An arginine in a loop of the target, a DUF4433 domain-containing protein from Alphaproteobacteria, stood out at this binding site: both helices of a 63-residue starting minibinder converged on it.

Target sequence: MKLYHYTQEIYLEKIMEDGFLRAEEIDSVIPNVVWLTSEKFVPNICRPQDHSVSPPRFSDVKFHRFVFDSRDSSIRRWAFFRRKIKGAREEIDALEGKALEMKDNPKKWYVAEVPLKVSAHESAQTDPDYNFFVEGSGAINFFAP

Starting binder: MTLAELERELERLERIEARLMRRADAFDPNTLFSDESDALYVAAEETAQEIREVIRRIEEARQ

In silico complex, binder last:
Amino acid sequence: MKLYHYTQEIYLEKIMEDGFLRAEEIDSVIPNVVWLTSEKFVPNICRPQDHSVSPPRFSDVKFHRFVFDSRDSSIRRWAFFRRKIKGAREEIDALEGKALEMKDNPKKWYVAEVPLKVSAHESAQTDPDYNFFVEGSGAINFFAP
Amino acid sequence: MTLAELERELERLERIEARLMRRADAFDPNTLFSDESDALYVAAEETAQEIREVIRRIEEARQ
């Protein structure tokens, strides 16, 4: 099964020069991991937001995705990995709750605890049916550098 | 195991994983992890780990 790491186009050159997708810190108690998803659209939780307009909207930015295989030995389901994290229940619930508010599906999330060597990448699309976000939902940039 | 036996085992495990994932995905995607859905995703990942080991052995057998 294909898995994707989504990133903004503006980060692509730096990622390719580095040669690796590296773990992102999103919370002080959730381990730093590389985030992946099986979803075919850019996760809404990682889309940049434009708060200079009312109502707030997602910023119009281009995304790319790196393609991986779910059979990669470095990759685990988030559903499995999340059970191994000690003392982070409130933070995990907050992360997953925010994703659900934004119509993302945490049950489709995967993680790698090691840097992933860059793979083939392609243009990625945002969900055409989700053009607004809920005020106060905030973006989490864990699918981009 | 022979290569043919390894390939049959891989197909068996893939069917098990697909069934577990189908059951897990039947839960409403707009809900948090329940104890029931969580157990299905854990079982699916354990099956996926077995699949990765069988793939590794197939690759060795083809060398």
């Amino acid at each position: 099964m294909k898995l994707y790491h989504y990133t903004q186009e503006i980060y692509l050159e730096k990622i390719m020069e580095d040669g690796f997708l590296r773990a992102e810190e999103i919370d002080s108690v959730i381990p730093n991991v590389v985030w992946l998803t099986s979803e075919k659209f850019v996760p809404n939780i990682c889309r940049p937001q434009d708060h200079s307009v009312s109502p707030p909207r997602f910023s119009d930015v281009k995304f790319h995705r790196f393609v991986f295989d779910s059979r990669d030995s470095s990759i685990r389901r988030w559903a499995f990995f999340r059970r191994k994290i000690k003392g982070a229940r409130e933070e995990i619930d907050a992360l997953e709750g925010k994703a659900l508010e934004m119509k993302d599906n945490p049950k489709k999330w995967y993680v790698a605890e090691v840097p992933l060597k860059v793979s083939a990448h392609e243009s990625a699309q945002t969900d055409p049916d989700y053009n607004f976000f809920v005020e106060g939902s905030g973006a989490i940039n864990f699918f981009a550098p | 195991m022979t290569l043919a036996e390894l390939e049959r085992e891989l197909e068996r495990l893939e069917r098990i994983e697909a069934r577990l994932m189908r059951r897990a995905d039947a839960f409403d995607p707009n809900t948090l992890f329940s104890d029931e859905s969580d157990a299905l995703y854990v079982a699916a990942e354990e099956t996926a780990q077995e699949i990765r080991e069988v793939i590794r052995r197939i690759e060795e057998a083809r060398q």

That arginine was Arg71, and the site around it was rich in positive charge. The binder's first helix formed salt bridges with Arg71, Arg77 and Lys108, its connecting loop lay by Leu100 and Lys107, and its second helix ran from Arg82 and Arg83 back to Arg71. Throughout, residues numbered 70 or higher are the target's, and lower numbers are the binder's.

All structures here were modeled, and every verdict on binding is a prediction from the modeled interface, not a measurement. Each candidate was made from the best design so far, the incumbent, and compared with it.

## Candidate 1: the loop and second helix

L32I altered a leucine resting on Glu96 and Leu100, and A44G an alanine that grazed Arg77. E45A removed a glutamate that lay against Arg76 and Phe80 and hydrogen-bonded to the Arg77 backbone. Predicted binding was greatly reduced, and the starting design stayed. The model found no reliable placement for the binder. Losing the glutamate's hydrogen bond may have mattered, and glycine can also loosen a helix.

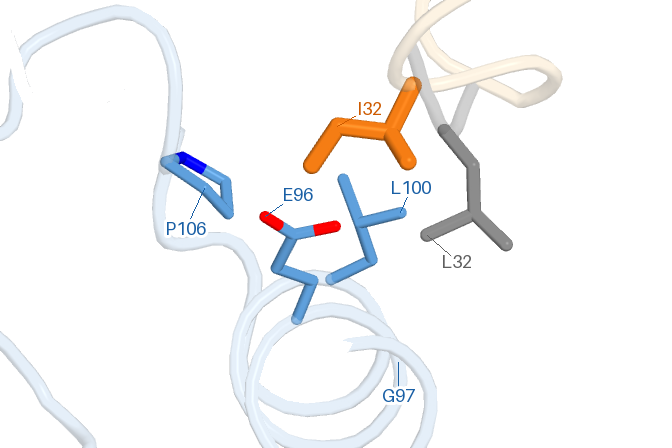
L32I near the target's Glu96, Leu100 and Pro106, with the old side chain gray, the new one orange and target residues blue. The close-ups each come from a single predicted structure, whose polar contacts are dashed; only those that persist from model to model count as bonds in the text.

## Candidate 2: two acids and an asparagine

E14V and D38P replaced acids paired with Arg71 and with Arg82 and Arg83, respectively, while N30E changed a residue brushing Leu100. By the model, this candidate was far less likely to bind, and it was dropped. No dependable complex emerged. Beyond the lost salt bridges, proline lacks a backbone amide hydrogen and could have distorted the second helix.

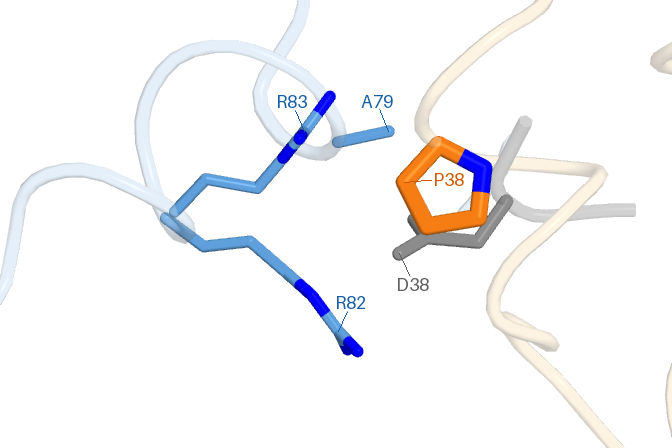
D38P beside the target's Ala79, Arg82 and Arg83.

## Candidate 3: positions 41 and 52

Y41D replaced a ring lying on Ala79 and Lys107. R52H replaced an arginine that leaned on Arg71 and hydrogen-bonded to the backbone of Ser70, Asp72 and Ile75. The pair was expected to reduce affinity sharply and was discarded. The binder's position became uncertain. Histidine was probably too short to reach those backbone groups, and aspartate offered little nonpolar surface.

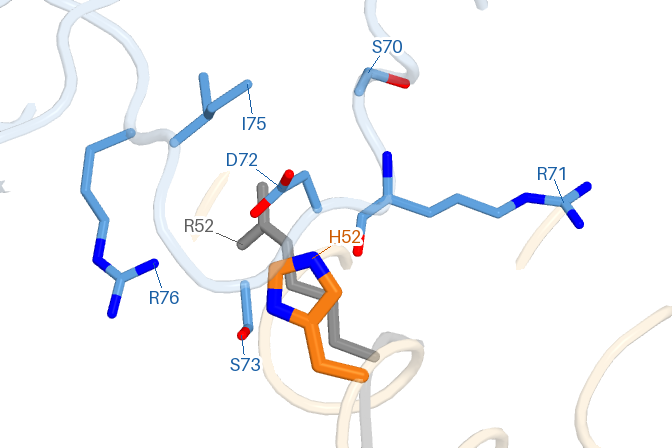
R52H at the target loop containing Ser70, Asp72 and Ile75.

## Candidate 4: a lysine and two valines

E17K reversed a charge paired with Arg71 and Arg77, and E45V removed the hydrogen-bond partner of the Arg77 backbone. F33V shrank a ring nestled among Trp78, Ala79, Arg82, Glu96, Pro106 and Lys107. The result was far inferior by the score, so the incumbent held. With no credible pose to inspect, charge repulsion, a lost hydrogen bond and an underfilled pocket were all plausible causes.

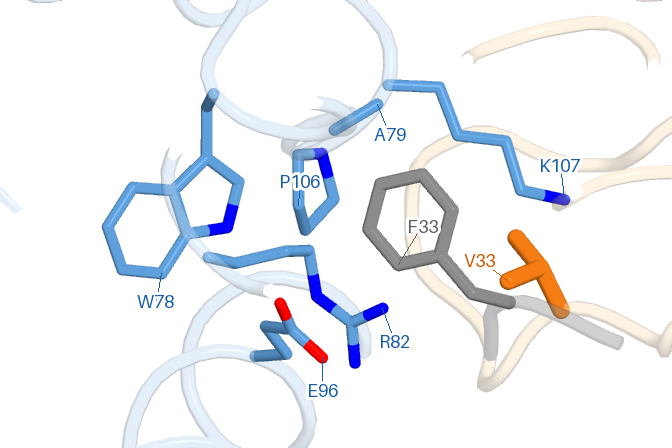
F33V, laid onto the earlier design's pose, among the target's Trp78, Ala79, Arg82 and Lys107.

## Candidate 5: beside Arg71

R52K exchanged the arginine that gripped the target's loop backbone, close to the like-charged Arg76. I55L reshaped a side chain resting on Arg71. Predicted binding was improved, and this candidate became the incumbent. Lys52 kept the backbone bonds to Asp72 and Ile75, gave up the one to Ser70 and no longer crowded Arg76. Leu55 still lay on Arg71. Less repulsion or a better leucine fit could have explained the gain; this comparison could not separate them.

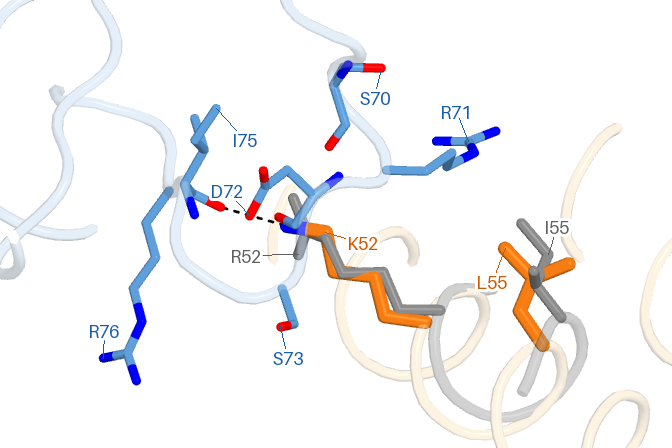
R52K and I55L with the target's Arg71, Asp72, Ile75 and Arg76.

## Candidate 6: three smaller side chains

Y41A stripped the ring from Ala79 and Lys107. P29A and E46D changed residues with marginal contacts, the first to Leu100 and Asn105, the second to Phe80. The model rated binding much less likely, and none was kept. It could not settle on a complex. Alanine may have left too little to cover Ala79, though the other mutations could have contributed.

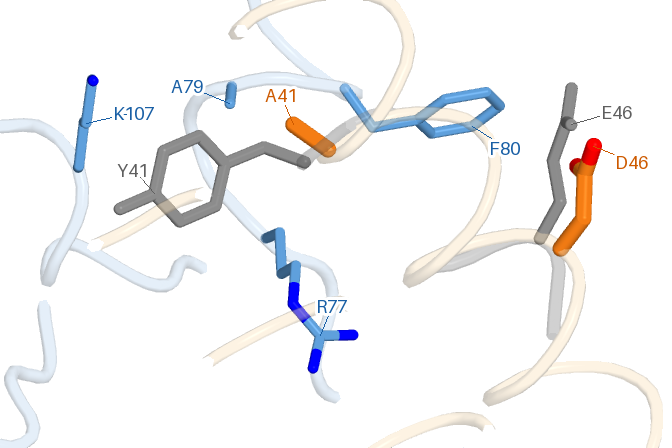
Y41A and E46D near the target's Ala79, Phe80 and Lys107.

## Candidate 7: charge and size

E17R replaced an acid paired with Arg71, I51F enlarged a side chain touching that same arginine, and Y41S removed the ring on Ala79 and Lys107. Expected affinity fell steeply, leaving the incumbent in place. No trustworthy pose was obtained. Arg71 was offered a like charge and a bulkier neighbor at once, and either might have disturbed it.

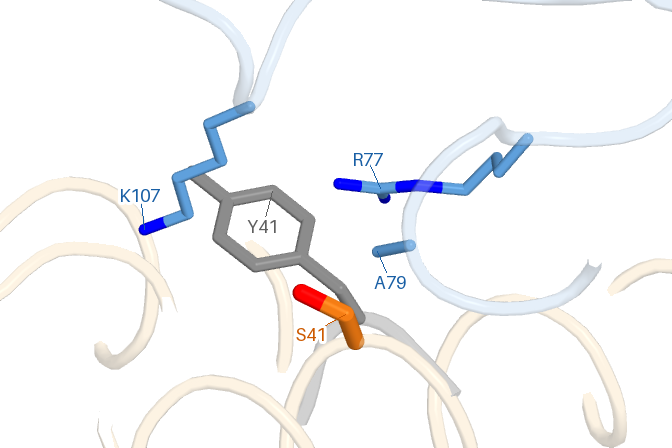
Y41S facing the target's Arg77, Ala79 and Lys107.

## Candidate 8: positions 11 and 52

E11A changed a residue without stable target contact, and K52R reverted the lysine bonded to the Asp72 and Ile75 backbone. Predicted binding was essentially unchanged, so the incumbent remained. Arg52 regained the Ser70 bond and its proximity to Arg76, while the Asp28 backbone bond to Lys107 and a salt bridge between Glu45 and Arg77 disappeared. Lysine and arginine thus looked interchangeable here, suggesting that Leu55 had supplied the earlier gain.

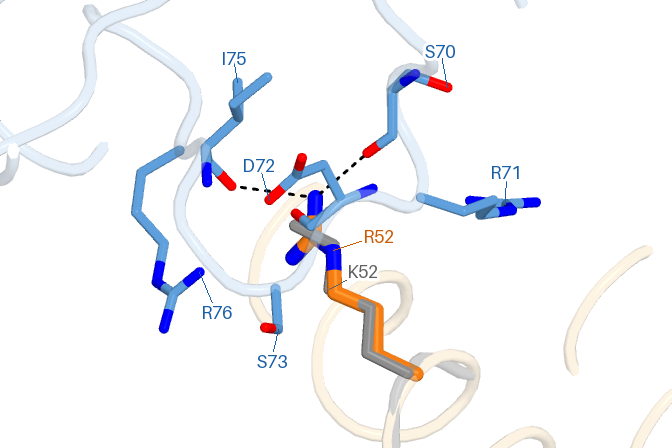
K52R with the target's Ser70, Asp72, Ile75 and Arg76.

## Candidate 9: moving an aromatic ring

P29F put a ring where proline had skimmed Leu100 and Asn105, F33D took one from the pocket by Ala79 and Arg82, and K52Q neutralized the lysine holding the target's loop. This combination scored far below the incumbent and was set aside. Its docking was unresolved. Aspartate would be costly to bury near Glu96, and glutamine probably engaged backbone carbonyls less well than a cation.

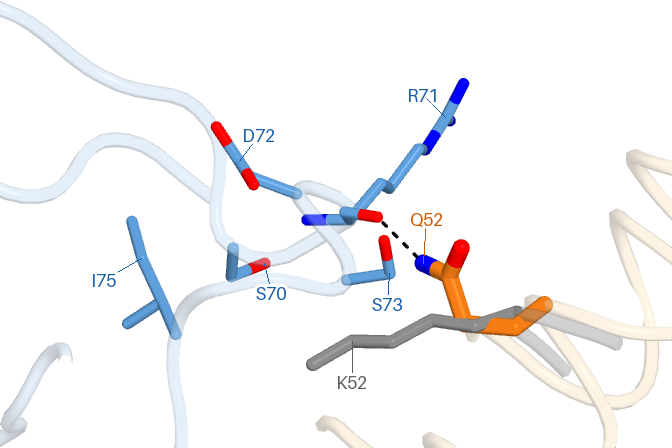
K52Q near the target's Arg71, Asp72 and Ile75.

## Candidate 10: three acids

E17I, D25M and E45Q neutralized the salt-bridge partners of Arg71, Lys108 and Arg77, respectively. Together they were expected to reduce affinity greatly, and the incumbent stood. The model gave no convincing arrangement. Removing so much negative charge probably weakened attraction to this basic surface, even though glutamine preserved the shape of Glu45.

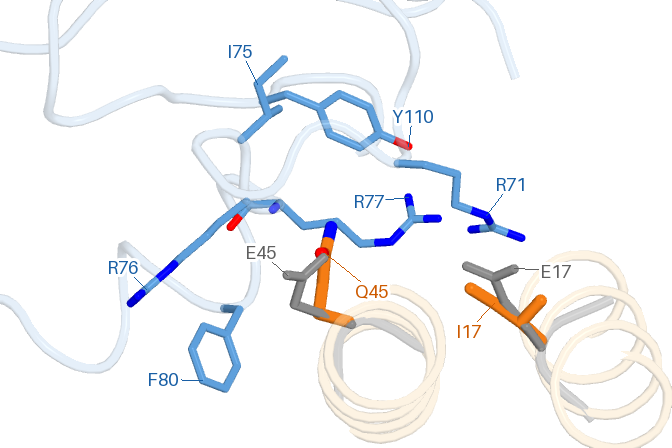
E45Q and E17I, laid onto the earlier design's pose, with the target's Arg71, Arg76, Arg77 and Phe80.

## Candidate 11: both ends of the second helix

S37E replaced a serine that just reached Lys107, D38E lengthened the acid paired with Arg82 and Arg83, and K52R again replaced the lysine bonded to the target's loop. Predicted binding improved greatly, and all three mutations passed into the new incumbent.

Glu37 lay along Lys107 and formed a salt bridge with it, Glu38 paired with Arg82 alone, and Arg52 recovered the Ser70 bond. Tyr41 gained contact with Arg77 and Glu46 with Phe80, while Phe33 left Trp78 and Glu45 lost its Arg77 salt bridge. Since K52R had made little difference before, the glutamates probably drove the gain. The new pairing with Lys107 was an attractive explanation, but neither glutamate was tested alone.

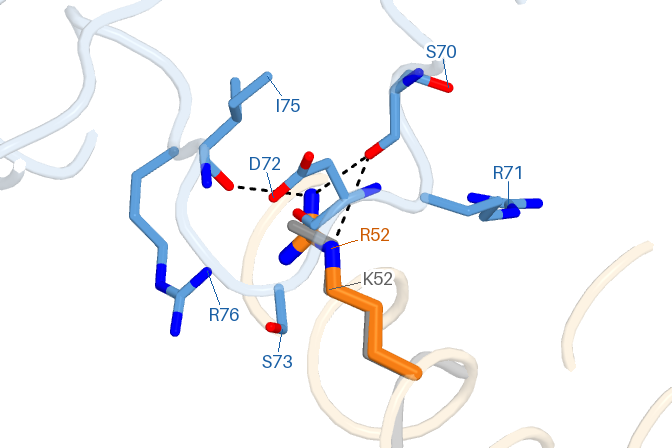
K52R alongside the target's Ser70, Arg71, Asp72 and Ile75.

## Candidate 12: positions 48, 49 and 51

A48L enlarged an alanine that grazed Arg71, Q49R replaced a glutamine lying on Arg76 and Phe80, and I51Q made a neighbor of Arg71 polar. By the score the candidate was markedly inferior, and it went no further. Leu48 reached Ser70 and Arg71, but Gln51 kept only faint contact, and Arg71 traded Glu17 for Glu14. Arg49 sat close to Arg76, so repulsion may have compounded the lost packing.

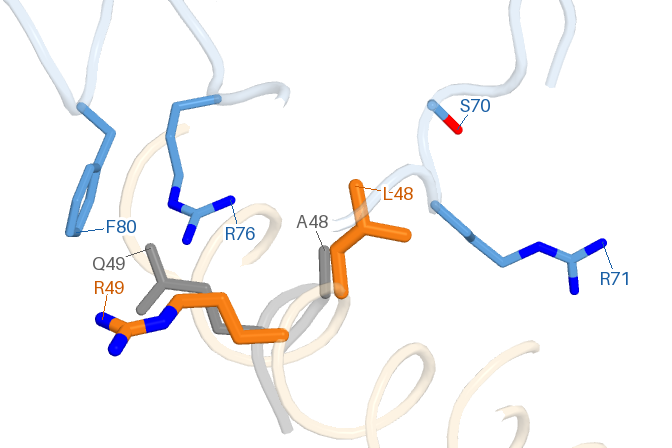
Q49R and A48L with the target's Ser70, Arg71, Arg76 and Phe80.

## Candidate 13: leucine, phenylalanine and histidine

E14L and N30F changed residues that now only brushed the target, at Arg71 and at Leu100 and Lys103. E45H replaced the glutamate bonded to the Arg77 backbone. Modeled binding was much reduced, and the incumbent was retained. Leu14 remained marginal and Phe30 settled against Lys103. His45 still touched Arg76, Arg77 and Phe80 but lacked the hydrogen bond, suggesting that filling this space was not enough.

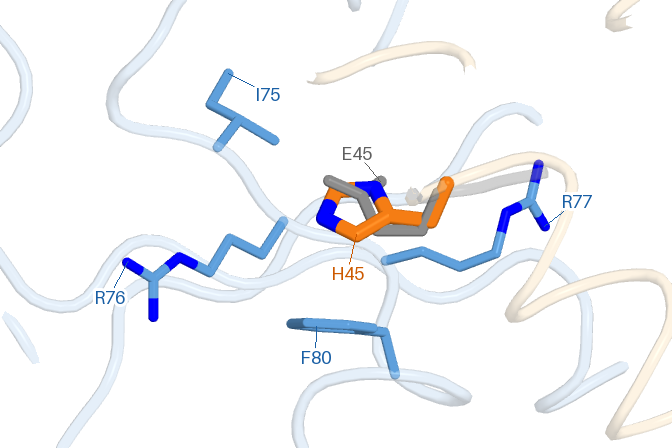
E45H among the target's Arg76, Arg77 and Phe80.

## Candidate 14: positions 29 and 41

P29K changed a proline skimming Leu100, Asn105 and Lys107, and Y41V shrank the tyrosine on Arg77, Ala79 and Lys107. The model found this candidate about as likely to bind as the incumbent, which stayed. Lys29 remained peripheral. Val41 lost Lys107 but still covered Arg77 and Ala79, and Glu17 and Glu45 gained salt bridges to Arg77. In this background, a modest hydrophobic side chain apparently sufficed at position 41.

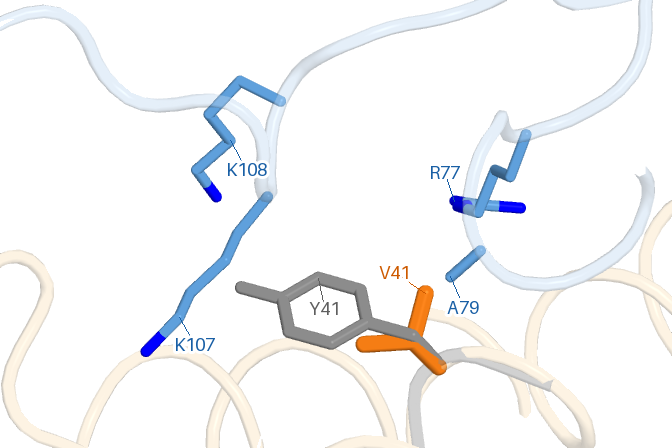
Y41V beside the target's Arg77, Ala79 and Lys107.

## Candidate 15: two arginines and a valine

E17R replaced the acid paired with Arg71, Q49R the glutamine on Arg76 and Phe80, and I51V the isoleucine against Arg71. A large drop in predicted affinity ruled the set out. Neither Arg17 nor Val51 held a lasting contact, Arg49 again approached Arg76, and Glu45 lost its backbone bond to Arg77. The added positive charge probably unsettled the interface.

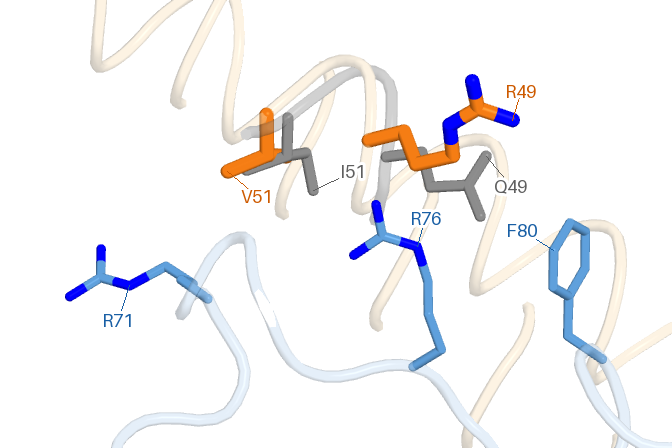
Q49R and I51V near the target's Arg71, Arg76 and Phe80.

## Candidate 16: positions 30, 45 and 51

N30K altered a residue at the fringe by Leu100 and Lys103, E45D shortened the acid bonded to the Arg77 backbone, and I51M replaced the isoleucine on Arg71. Predicted binding was reduced, and the incumbent held. Asp45 kept the hydrogen bond and added a salt bridge to Arg76, Met51 still touched Arg71, and Lys30 only grazed Leu100. Glu46 left Phe80, and Arg71 switched from Glu17 to Glu14. These contacts did not clearly explain the decline.

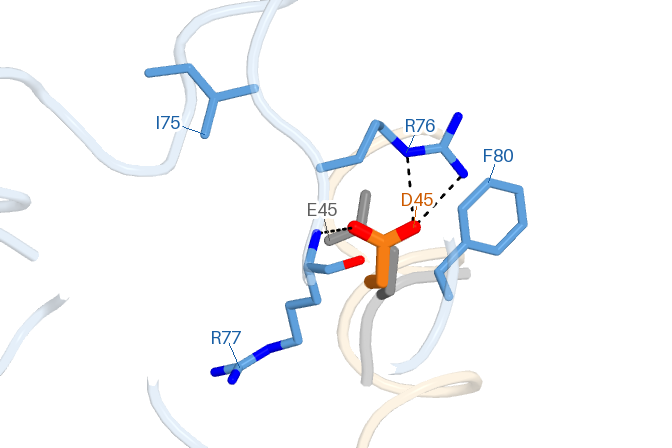
E45D with the target's Arg76, Arg77 and Phe80.

## Candidate 17: an isoleucine and two glutamines

T31I removed a hydroxyl from a residue hydrogen-bonded to Lys107, F33Q replaced the ring among Ala79, Arg82, Glu96 and Lys107, and R52Q replaced the arginine holding the target's loop. The candidate was far less likely to bind, by the model, and was not adopted. No well-defined complex was found, perhaps because contacts at both ends of the site weakened together.

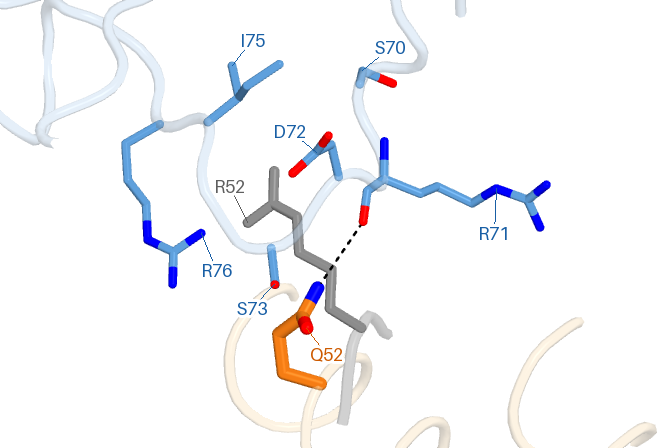
R52Q at the target's Ser70, Asp72 and Ile75.

## Candidate 18: in and near the loop

D25N neutralized the partner of Lys108, P29Q replaced the proline skirting Leu100, Asn105 and Lys107, and L32S shrank the leucine on Leu100. Expected affinity stayed about level, and the incumbent was kept. Asn25 lost steady contact, Ser32 only brushed the target and Thr31 lost its side-chain bond to Lys107, while Gln29 hydrogen-bonded to Asn105. Either the lost contacts mattered little or the new bond offset them.

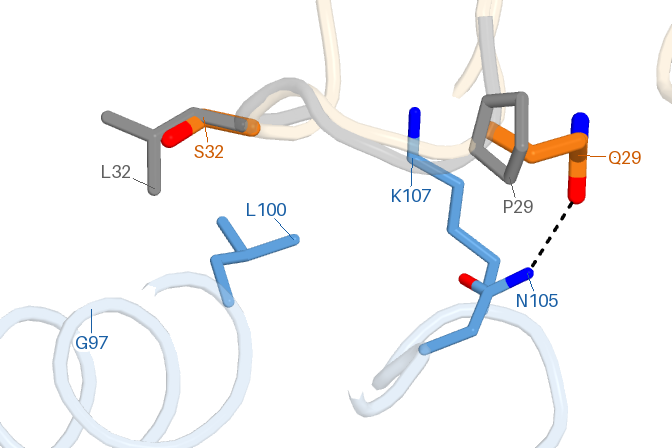
L32S and P29Q near the target's Leu100, Asn105 and Lys107.

## What the predictions favor

The best design was candidate 11, which differed from the start by S37E, D38E and I55L. Its predicted binding was far better, and its interface was modeled with confidence.

Final binder: MTLAELERELERLERIEARLMRRADAFDPNTLFSDEEEALYVAAEETAQEIREVLRRIEEARQ

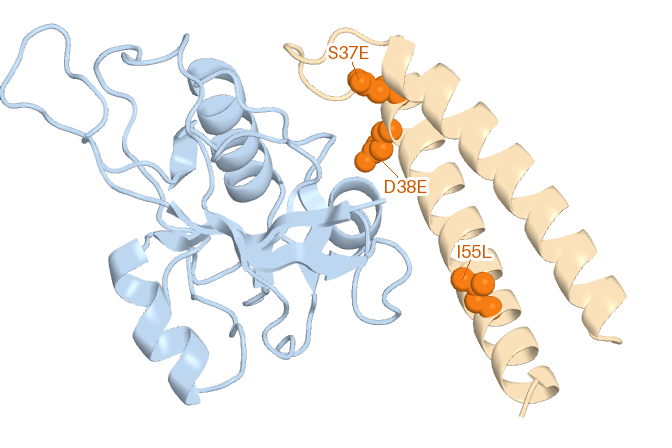
The whole final complex, with the target pale blue, the binder pale orange and side chains that differ from the start as orange spheres.

The predictions favored acids facing this basic surface: Glu17 at Arg71, Glu37 at Lys107, Glu38 at Arg82, and Glu45 at the Arg77 backbone. Position 52 suited a long cation, arginine or lysine, that could reach the target's loop backbone. Nonpolar packing came from Phe33 in its pocket, Ile51 and Leu55 against Arg71, and tyrosine or valine over Ala79 at position 41. Positions 25, 29 and 32 tolerated some polar replacements.

Most mutations came in groups, so individual preferences remained inferences. On that evidence, the predictions argued against positive charge at 17 or 49, a neutral residue at 45 or 52, a very small or acidic one at 41, proline at 38, and losing the ring at 33.